Client: The target is the GTP-binding protein Era from Salipiger.

Target sequence: MTMALATMAGAETLYVPTIHALQGDGSYRDSPLKGSEQGVSLGECQSQAKRWKAKNAQAIALAQESLGGARRDAAIEVSCEKL

Starting binder: NLSAKERELIIFKIMSRIFNKQAKMALKMLKSKKKRRRYAKEWEKLLKEAKASKDKRKMLEKLQALLFDILADVFAEDSAAADDDD

The predicted pose of the binder on its target:
């Protein structure tokens, strides 16, 4: 019976899309995207991260401008955190 | 030929004006009215202290630090999944 193999093949590593925002003390504040805290597939996580960045492009640009220079990309990052 | 103190004051004037504009923009992005009011009060207090302080470099660092705290809260408020078509 191949149903058990299909069930195991359907169990995949889950990821939580997580926002890492630079704080005033130089540390990062980590905020899981609401609604995906239980984890999603890697592909879905990457899709959610891309959409979040697009939705928040203005705020991201402001943070990068405020940090400035070669470090501008350090202002904010969205990563897929393995569960 | 400007002295070190004169250069520090010019940098403070320029950078504090830039940071103030950026803080106003960041505050508009905050959804929480309570946080917006609290941060606005904190910002104005810090800006007033910075204008009175003789250590302008330290005060610019504090202004920038508060700006990043405000932006971090903006991002935390907008951490909802982007599945909706906005």
């Amino acid at each position: 019976m191949t149903m058990a193999l299909a069930t195991m093949a359907g169990a995949e590593t889950l990821y939580v899309p997580t926002i890492h925002a630079l704080q005033g003390d130089g540390s990062y504040r980590d905020s899981p995207l609401k609604g995906s805290e239980q984890g999603v597939s890697l592909g879905e996580c990457q899709s959610q991260a891309k959409r979040w960045k697009a939705k928040n492009a203005q705020a991201i640009a402001l943070a990068q401008e405020s940090l400035g220079g070669a470090r501008r990309d350090a202002a904010i990052e969205v990563s897929c955190e393995k569960l | 030929n400007l002295s070190a103190k004169e250069r520090e004051l010019i940098i403070f004037k320029i950078m504090s004006r830039i940071f103030n504009k950026q803080a106003k923009m960041a505050l508009k992005m905050l959804k929480s009215k309570k946080k917006r009011r609290r941060y606005a009060k904190e910002w104005e207090k810090l800006l007033k202290e910075a204008k009175a302080s003789k250590d302008k470099r330290k005060m610019l660092e504090k202004l920038q630090a508060l700006l990043f705290d405000i932006l971090a809260d903006v991002f935390a408020e907008d951490s909802a999944a982007a599945d909706d078509d906005d």

Every structure and binding effect discussed here is predicted by computation, not measured. In the first round, what does D69I/A72G in the binder's third helix do?

Consultant: It ranks far worse. Binder D69 originally hydrogen-bonds to the backbone of target G24, while binder A72 grazes target A21, L22, Q23 and R29. The mutant cannot be placed reliably on the target. Isoleucine cannot make that bond and glycine may loosen the helix, so either could be responsible.

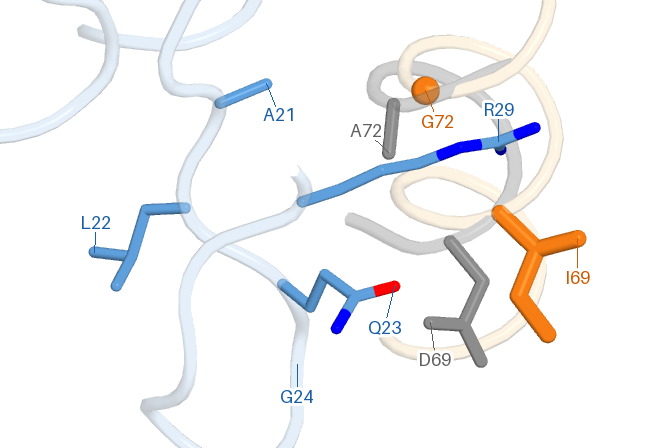
D69I/A72G near target A21, L22, Q23, G24 and R29, with old side chains gray, new ones orange and target residues blue. These views use one predicted model apiece and draw its polar contacts as dashes; the description keeps to bonds found in a majority of the models.

Client: What about A76S/D83L, in helix 3 and the tail beyond it?

Consultant: The ranking is essentially unchanged. Binder A76 rests against target R29, whereas serine only brushes R29 and S31. Neither residue at binder position 83 holds a steady contact. The starting sequence remains the working design.

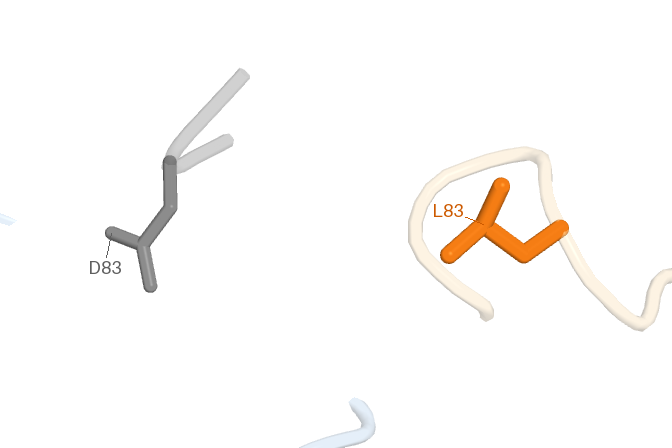
D83L, with the old binder overlaid on the new pose and no target residue near enough to draw.

Client: And A26L, in helix 1?

Consultant: Computed binding goes down sharply. Binder A26 just reaches target L62, and with leucine no dependable binding arrangement emerges. There is probably too little room for the larger side chain.

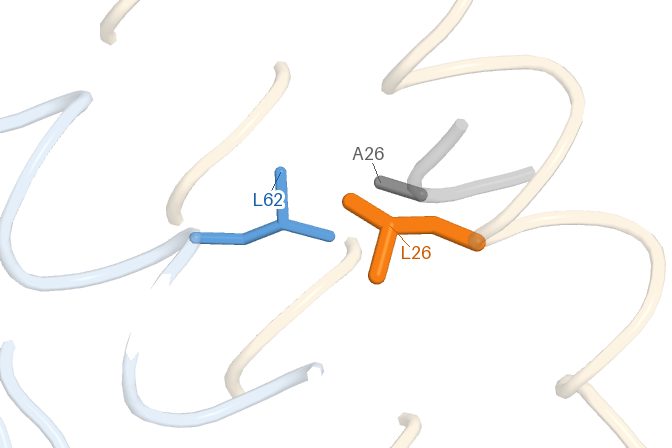
A26L beside target L62.

Client: How does L71F/D83E fare, in helix 3 and the tail?

Consultant: It ranks lower. Like the leucine it replaces, binder F71 lies against target L62 and A63, and binder E83 adds a salt bridge to target R29. These contacts do not explain the decline.

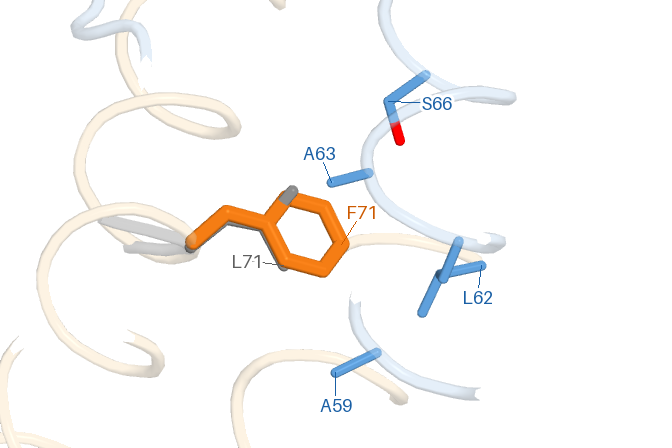
L71F with target A59, L62, A63 and S66.

Client: What happens with A65Y, earlier in helix 3?

Consultant: The modelled interface deteriorates badly. Both alanine and tyrosine sit against target G24, so no lost contact accounts for it. Perhaps a bulky ring hinders the helix's close approach to that target loop.

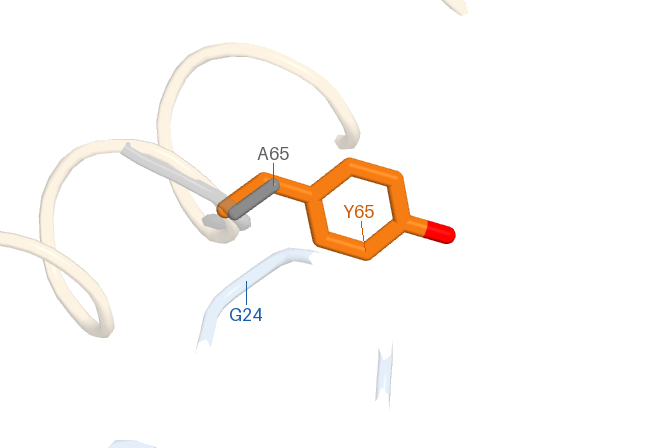
A65Y next to target G24.

Client: And A72M, in the middle of that helix?

Consultant: It is computed to be strongly unfavorable. Alanine's light contact with target A21, L22, Q23 and R29 gives way to an uncertain placement of the binder. The helix may pass too close to those target strands to fit methionine.

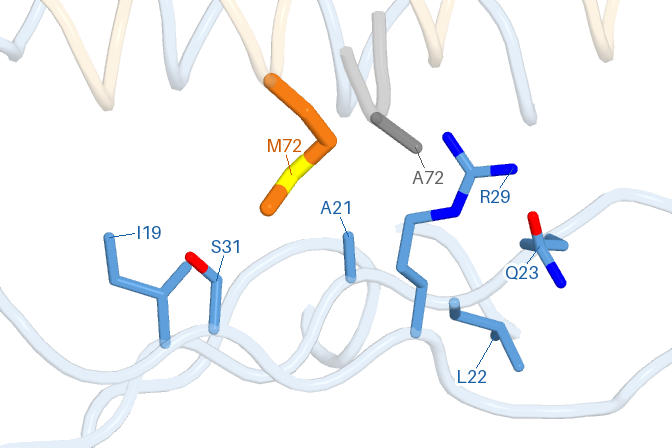
A72M among target I19, A21, L22, Q23, R29 and S31.

Client: What does F68L do, one helical turn earlier?

Consultant: It ranks better and enters the working design. Binder F68 contacts target Q23, S66 and L67; leucine keeps Q23 and L67 and trades S66 for G24. The smaller hydrophobic side chain may sit more comfortably between the target's strand and helix, even though binder Q22 loses its hydrogen bond to target S66.

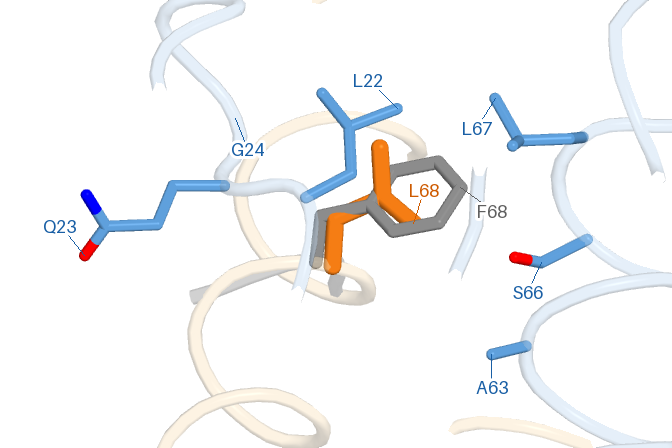
F68L with target L22, Q23, G24, A63, S66 and L67.

Client: How about M29L/F75Y, in helices 1 and 3?

Consultant: Computed binding holds level, so neither mutation is kept. Binder L29 retains methionine's contacts with target Q58 and A59 but loses L62. Binder Y75 stays in phenylalanine's hydrophobic pocket of target A21, W52, A59, I60 and I76, giving up A63 and hydrogen-bonding to the A59 backbone. Binder L68 and L71 gain some packing, so gains and losses may cancel.

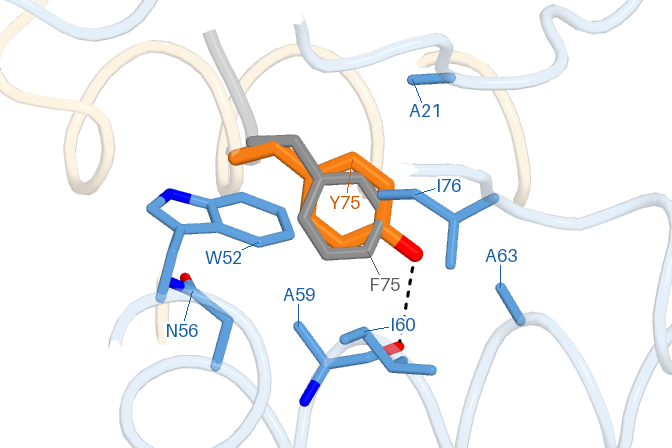
F75Y amid target A21, W52, N56, A59, I60, A63 and I76.

Client: And F75L alone?

Consultant: It ranks about the same and is not adopted. Leucine keeps target W52, A59 and I76, adds N56, and loses A21, I60 and A63, while binder A76 settles against target R29. The pocket apparently does not require an aromatic ring.

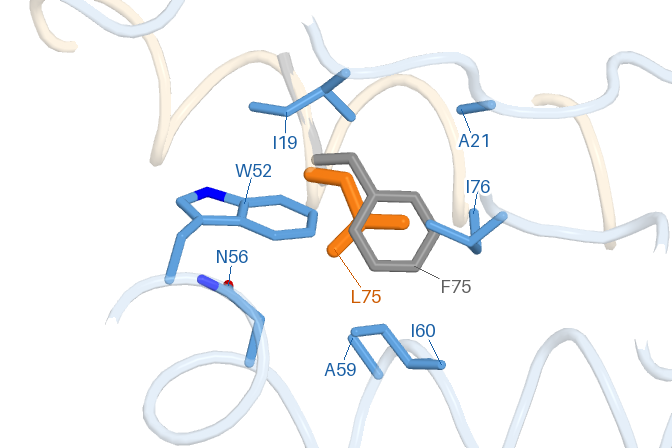
F75L amid target I19, A21, W52, N56, A59, I60 and I76.

Client: What comes of A72W in helix 3?

Consultant: It ranks much lower. Tryptophan presses against target I19, A21, R29, D30 and S31, far more contact than alanine makes. However, binder A65, L68 and D69 all lose their hold on target G24, with D69 pairing with target R29 instead. The ring plausibly pries the helix off that loop, showing how added local contact can carry a cost elsewhere.

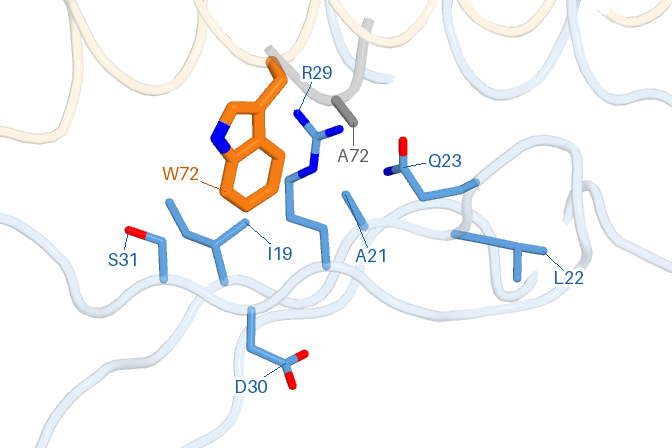
A72W with target I19, A21, L22, Q23, R29, D30 and S31.

Client: This round has I18K/M29W, both in helix 1. What is the result?

Consultant: The modelled interface improves, and both join the working design. Binder I18 has no lasting target contact, but lysine hydrogen-bonds to the backbone of target E65. Binder W29 covers target Q58, A59 and L62 as methionine does, perhaps with a broader surface. Either mutation could supply the gain.

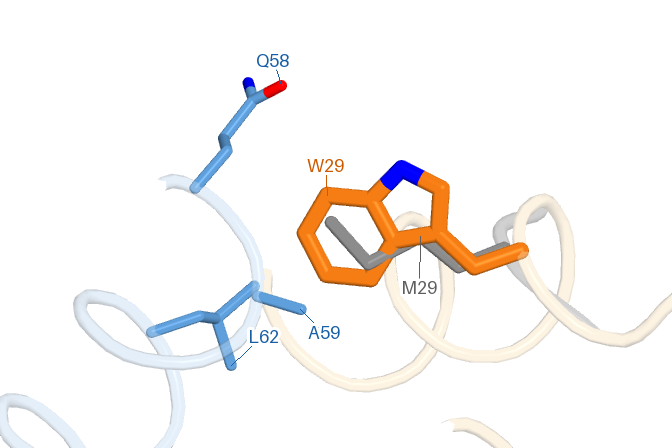
M29W against target Q58, A59 and L62.

Client: And S79R, at the end of helix 3?

Consultant: The ranking hardly moves, so serine stays. Arginine shifts the packing from target L33 to S31 and hydrogen-bonds to the backbone of target P32. The main-chain bond to target K34 persists, which may help this position tolerate substitution.

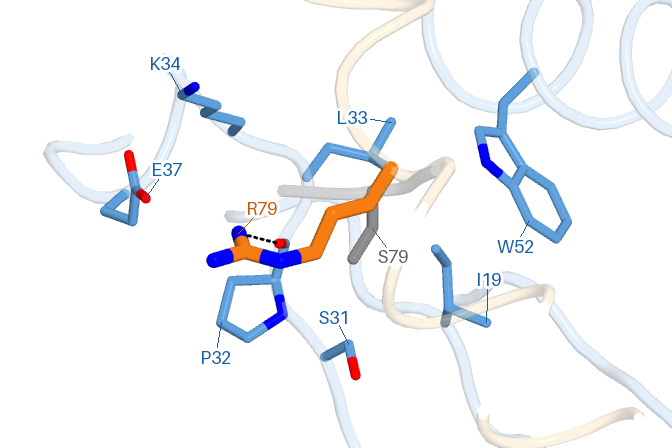
S79R near target S31, P32, L33, K34 and W52.

Client: What about L68F/D69N, neighbors in helix 3?

Consultant: Computed binding goes down. Binder N69 preserves aspartate's bond to the target G24 backbone. Binder F68 gains target L22, A63 and S66 but leaves G24, and binder L67 loses target S66. The decline fits the earlier preference for leucine at 68, although removing the charge at 69 may also matter.

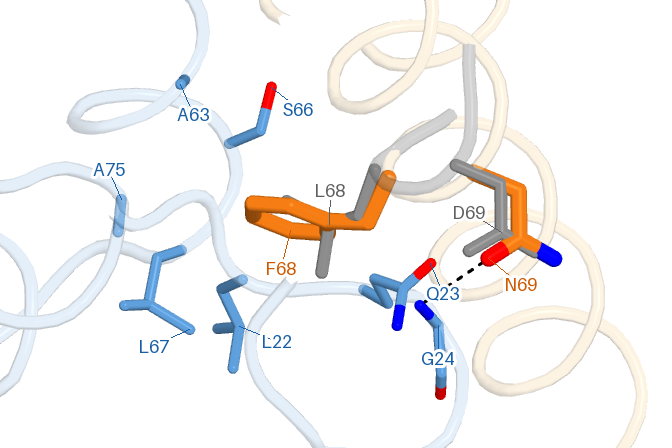
L68F/D69N with target L22, Q23, G24, A63, S66 and L67.

Client: How does L67H/D85L do, in helix 3 and the tail?

Consultant: It is computed to be highly unfavorable. Binder position 67 moves its contact from target S66 to L62. Binder Q22 also loses target S66, and binder L68 loses target Q23 and L67. Binder position 85 has no stable contact either way, so the more polar histidine is the likelier cause, though the pair does not isolate it.

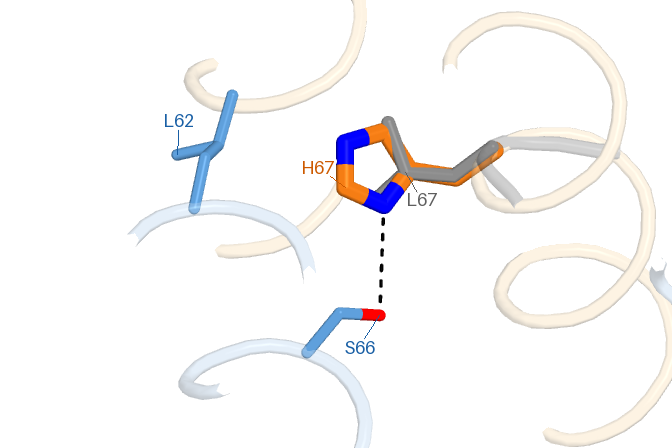
Binder L67H beside target L62 and S66.

Client: And Q22K/A76H, in helices 1 and 3?

Consultant: The modelled interface is about as good as before, and the working design stands. Binder K22 adds target E65 to glutamine's L62 and S66 contacts. Binder H76 leans on target R29 and S31, which alanine only skims, and hydrogen-bonds to S31. Possibly offsetting this, binder K18 loses its bond to target E65 and binder S79 loses target L33.

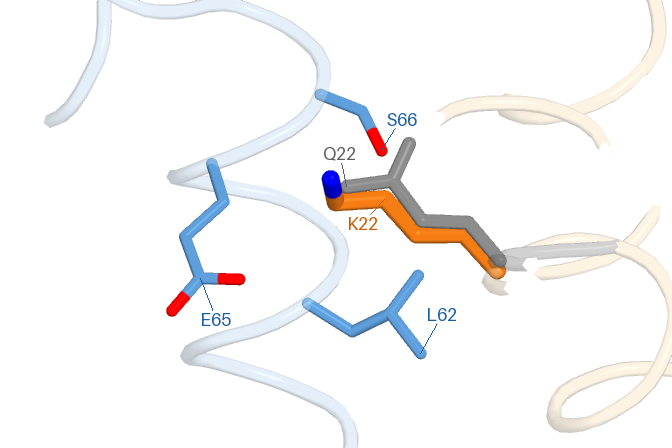
Q22K with target L62, E65 and S66.

Client: What does D78Q/S79A do at the end of helix 3?

Consultant: It ranks higher, and both mutations are carried forward. Binder D78 hydrogen-bonds to target W52 and N56 and forms a salt bridge with K55. Glutamine instead lies against W52 and N56, with a backbone hydrogen bond to W52. Binder A79 keeps serine's contacts with target L33 and K34 and adds S31, while binder L68, F75 and A82 also gain packing. A snugger fit may outweigh the lost salt bridge, but neither mutation can be credited alone.

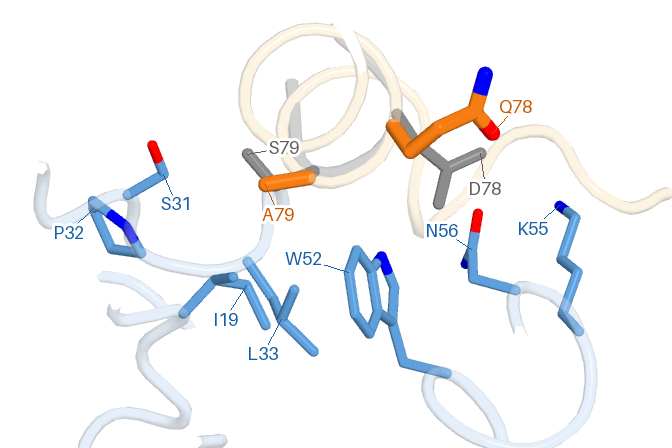
D78Q/S79A near target S31, P32, L33, W52, K55 and N56.

Client: How about F75W/A82L, in helix 3 and the tail?

Consultant: Computed binding goes down steeply. Binder W75 touches the same pocket residues as phenylalanine, while L82 weakens alanine's contact with target L33. Binder L67 loses target S66, and binder A79 loses target S31. An oversized ring might displace the helix, but the tail mutation could also be responsible.

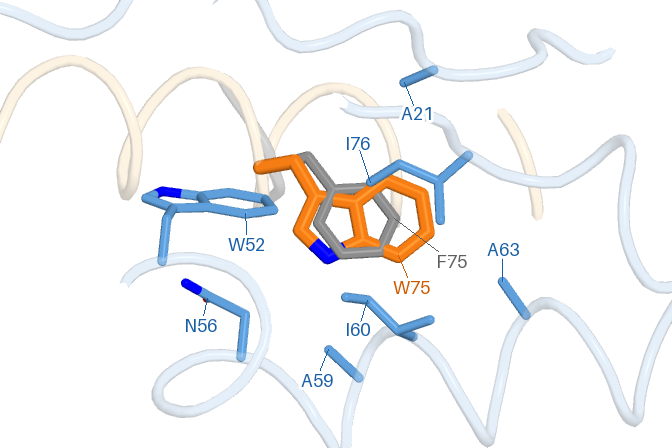
F75W amid target A21, W52, N56, A59, I60, A63 and I76.

Client: And A79L, where helix 3 ends?

Consultant: It ranks worse. Leucine keeps target S31 and the main-chain bond to K34 but loses L33. Binder F75, A82 and D83 lose target A21, L33 and K34 respectively, although A82 picks up target R51. Since arginine is tolerated here in an earlier design, leucine's branched shape may matter more than size alone.

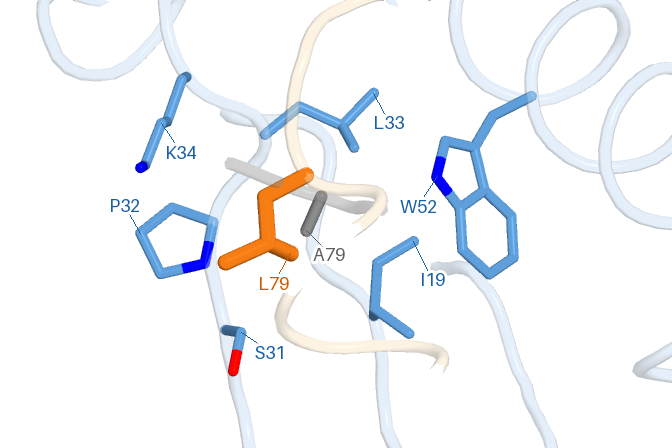
A79L with target I19, S31, P32, L33, K34 and W52.

Client: Which design is best overall?

Consultant: The one carrying I18K/M29W/F68L/D78Q/S79A, which ranks far better than the start and has a confidently predicted interface.

Final binder: NLSAKERELIIFKIMSRKFNKQAKMALKWLKSKKKRRRYAKEWEKLLKEAKASKDKRKMLEKLQALLLDILADVFAEQAAAADDDD

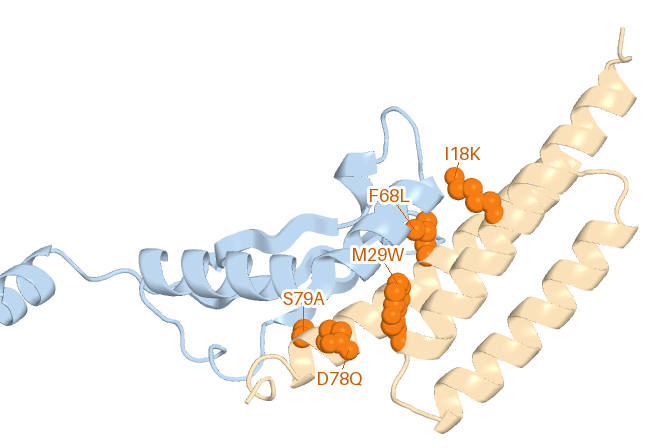
The whole final complex, with the target pale blue, the binder pale orange and side chains that differ from the start as orange spheres.

Client: So what does this target want from a binder?

Consultant: The predictions favor a closely seated helix 3 with moderately sized hydrophobic side chains. Binder L67 and L71 lie along the target helix, L68 reaches across to target L22, Q23 and G24, and F75 fills the pocket by target W52. Leucine also serves at 75, as does tyrosine alongside M29L. Binder D69 bonds to the target G24 backbone, and binder D73 pairs with target R29.

At the edges, they favor binder Q78 with A79 against target W52 and the L33 loop. In helix 1, they favor K18, donating a hydrogen bond to target E65, together with a broad W29 that joins binder Q22 and M25 around target L62.

The predictions argue for keeping alanine at binder positions 26, 65 and 72, where added bulk is very costly, and for avoiding leucine at 79 and phenylalanine at 68. Histidine at 67, isoleucine at 69, phenylalanine at 71, glycine at 72 and tryptophan at 75 also look unfavorable, though each appears only alongside another mutation.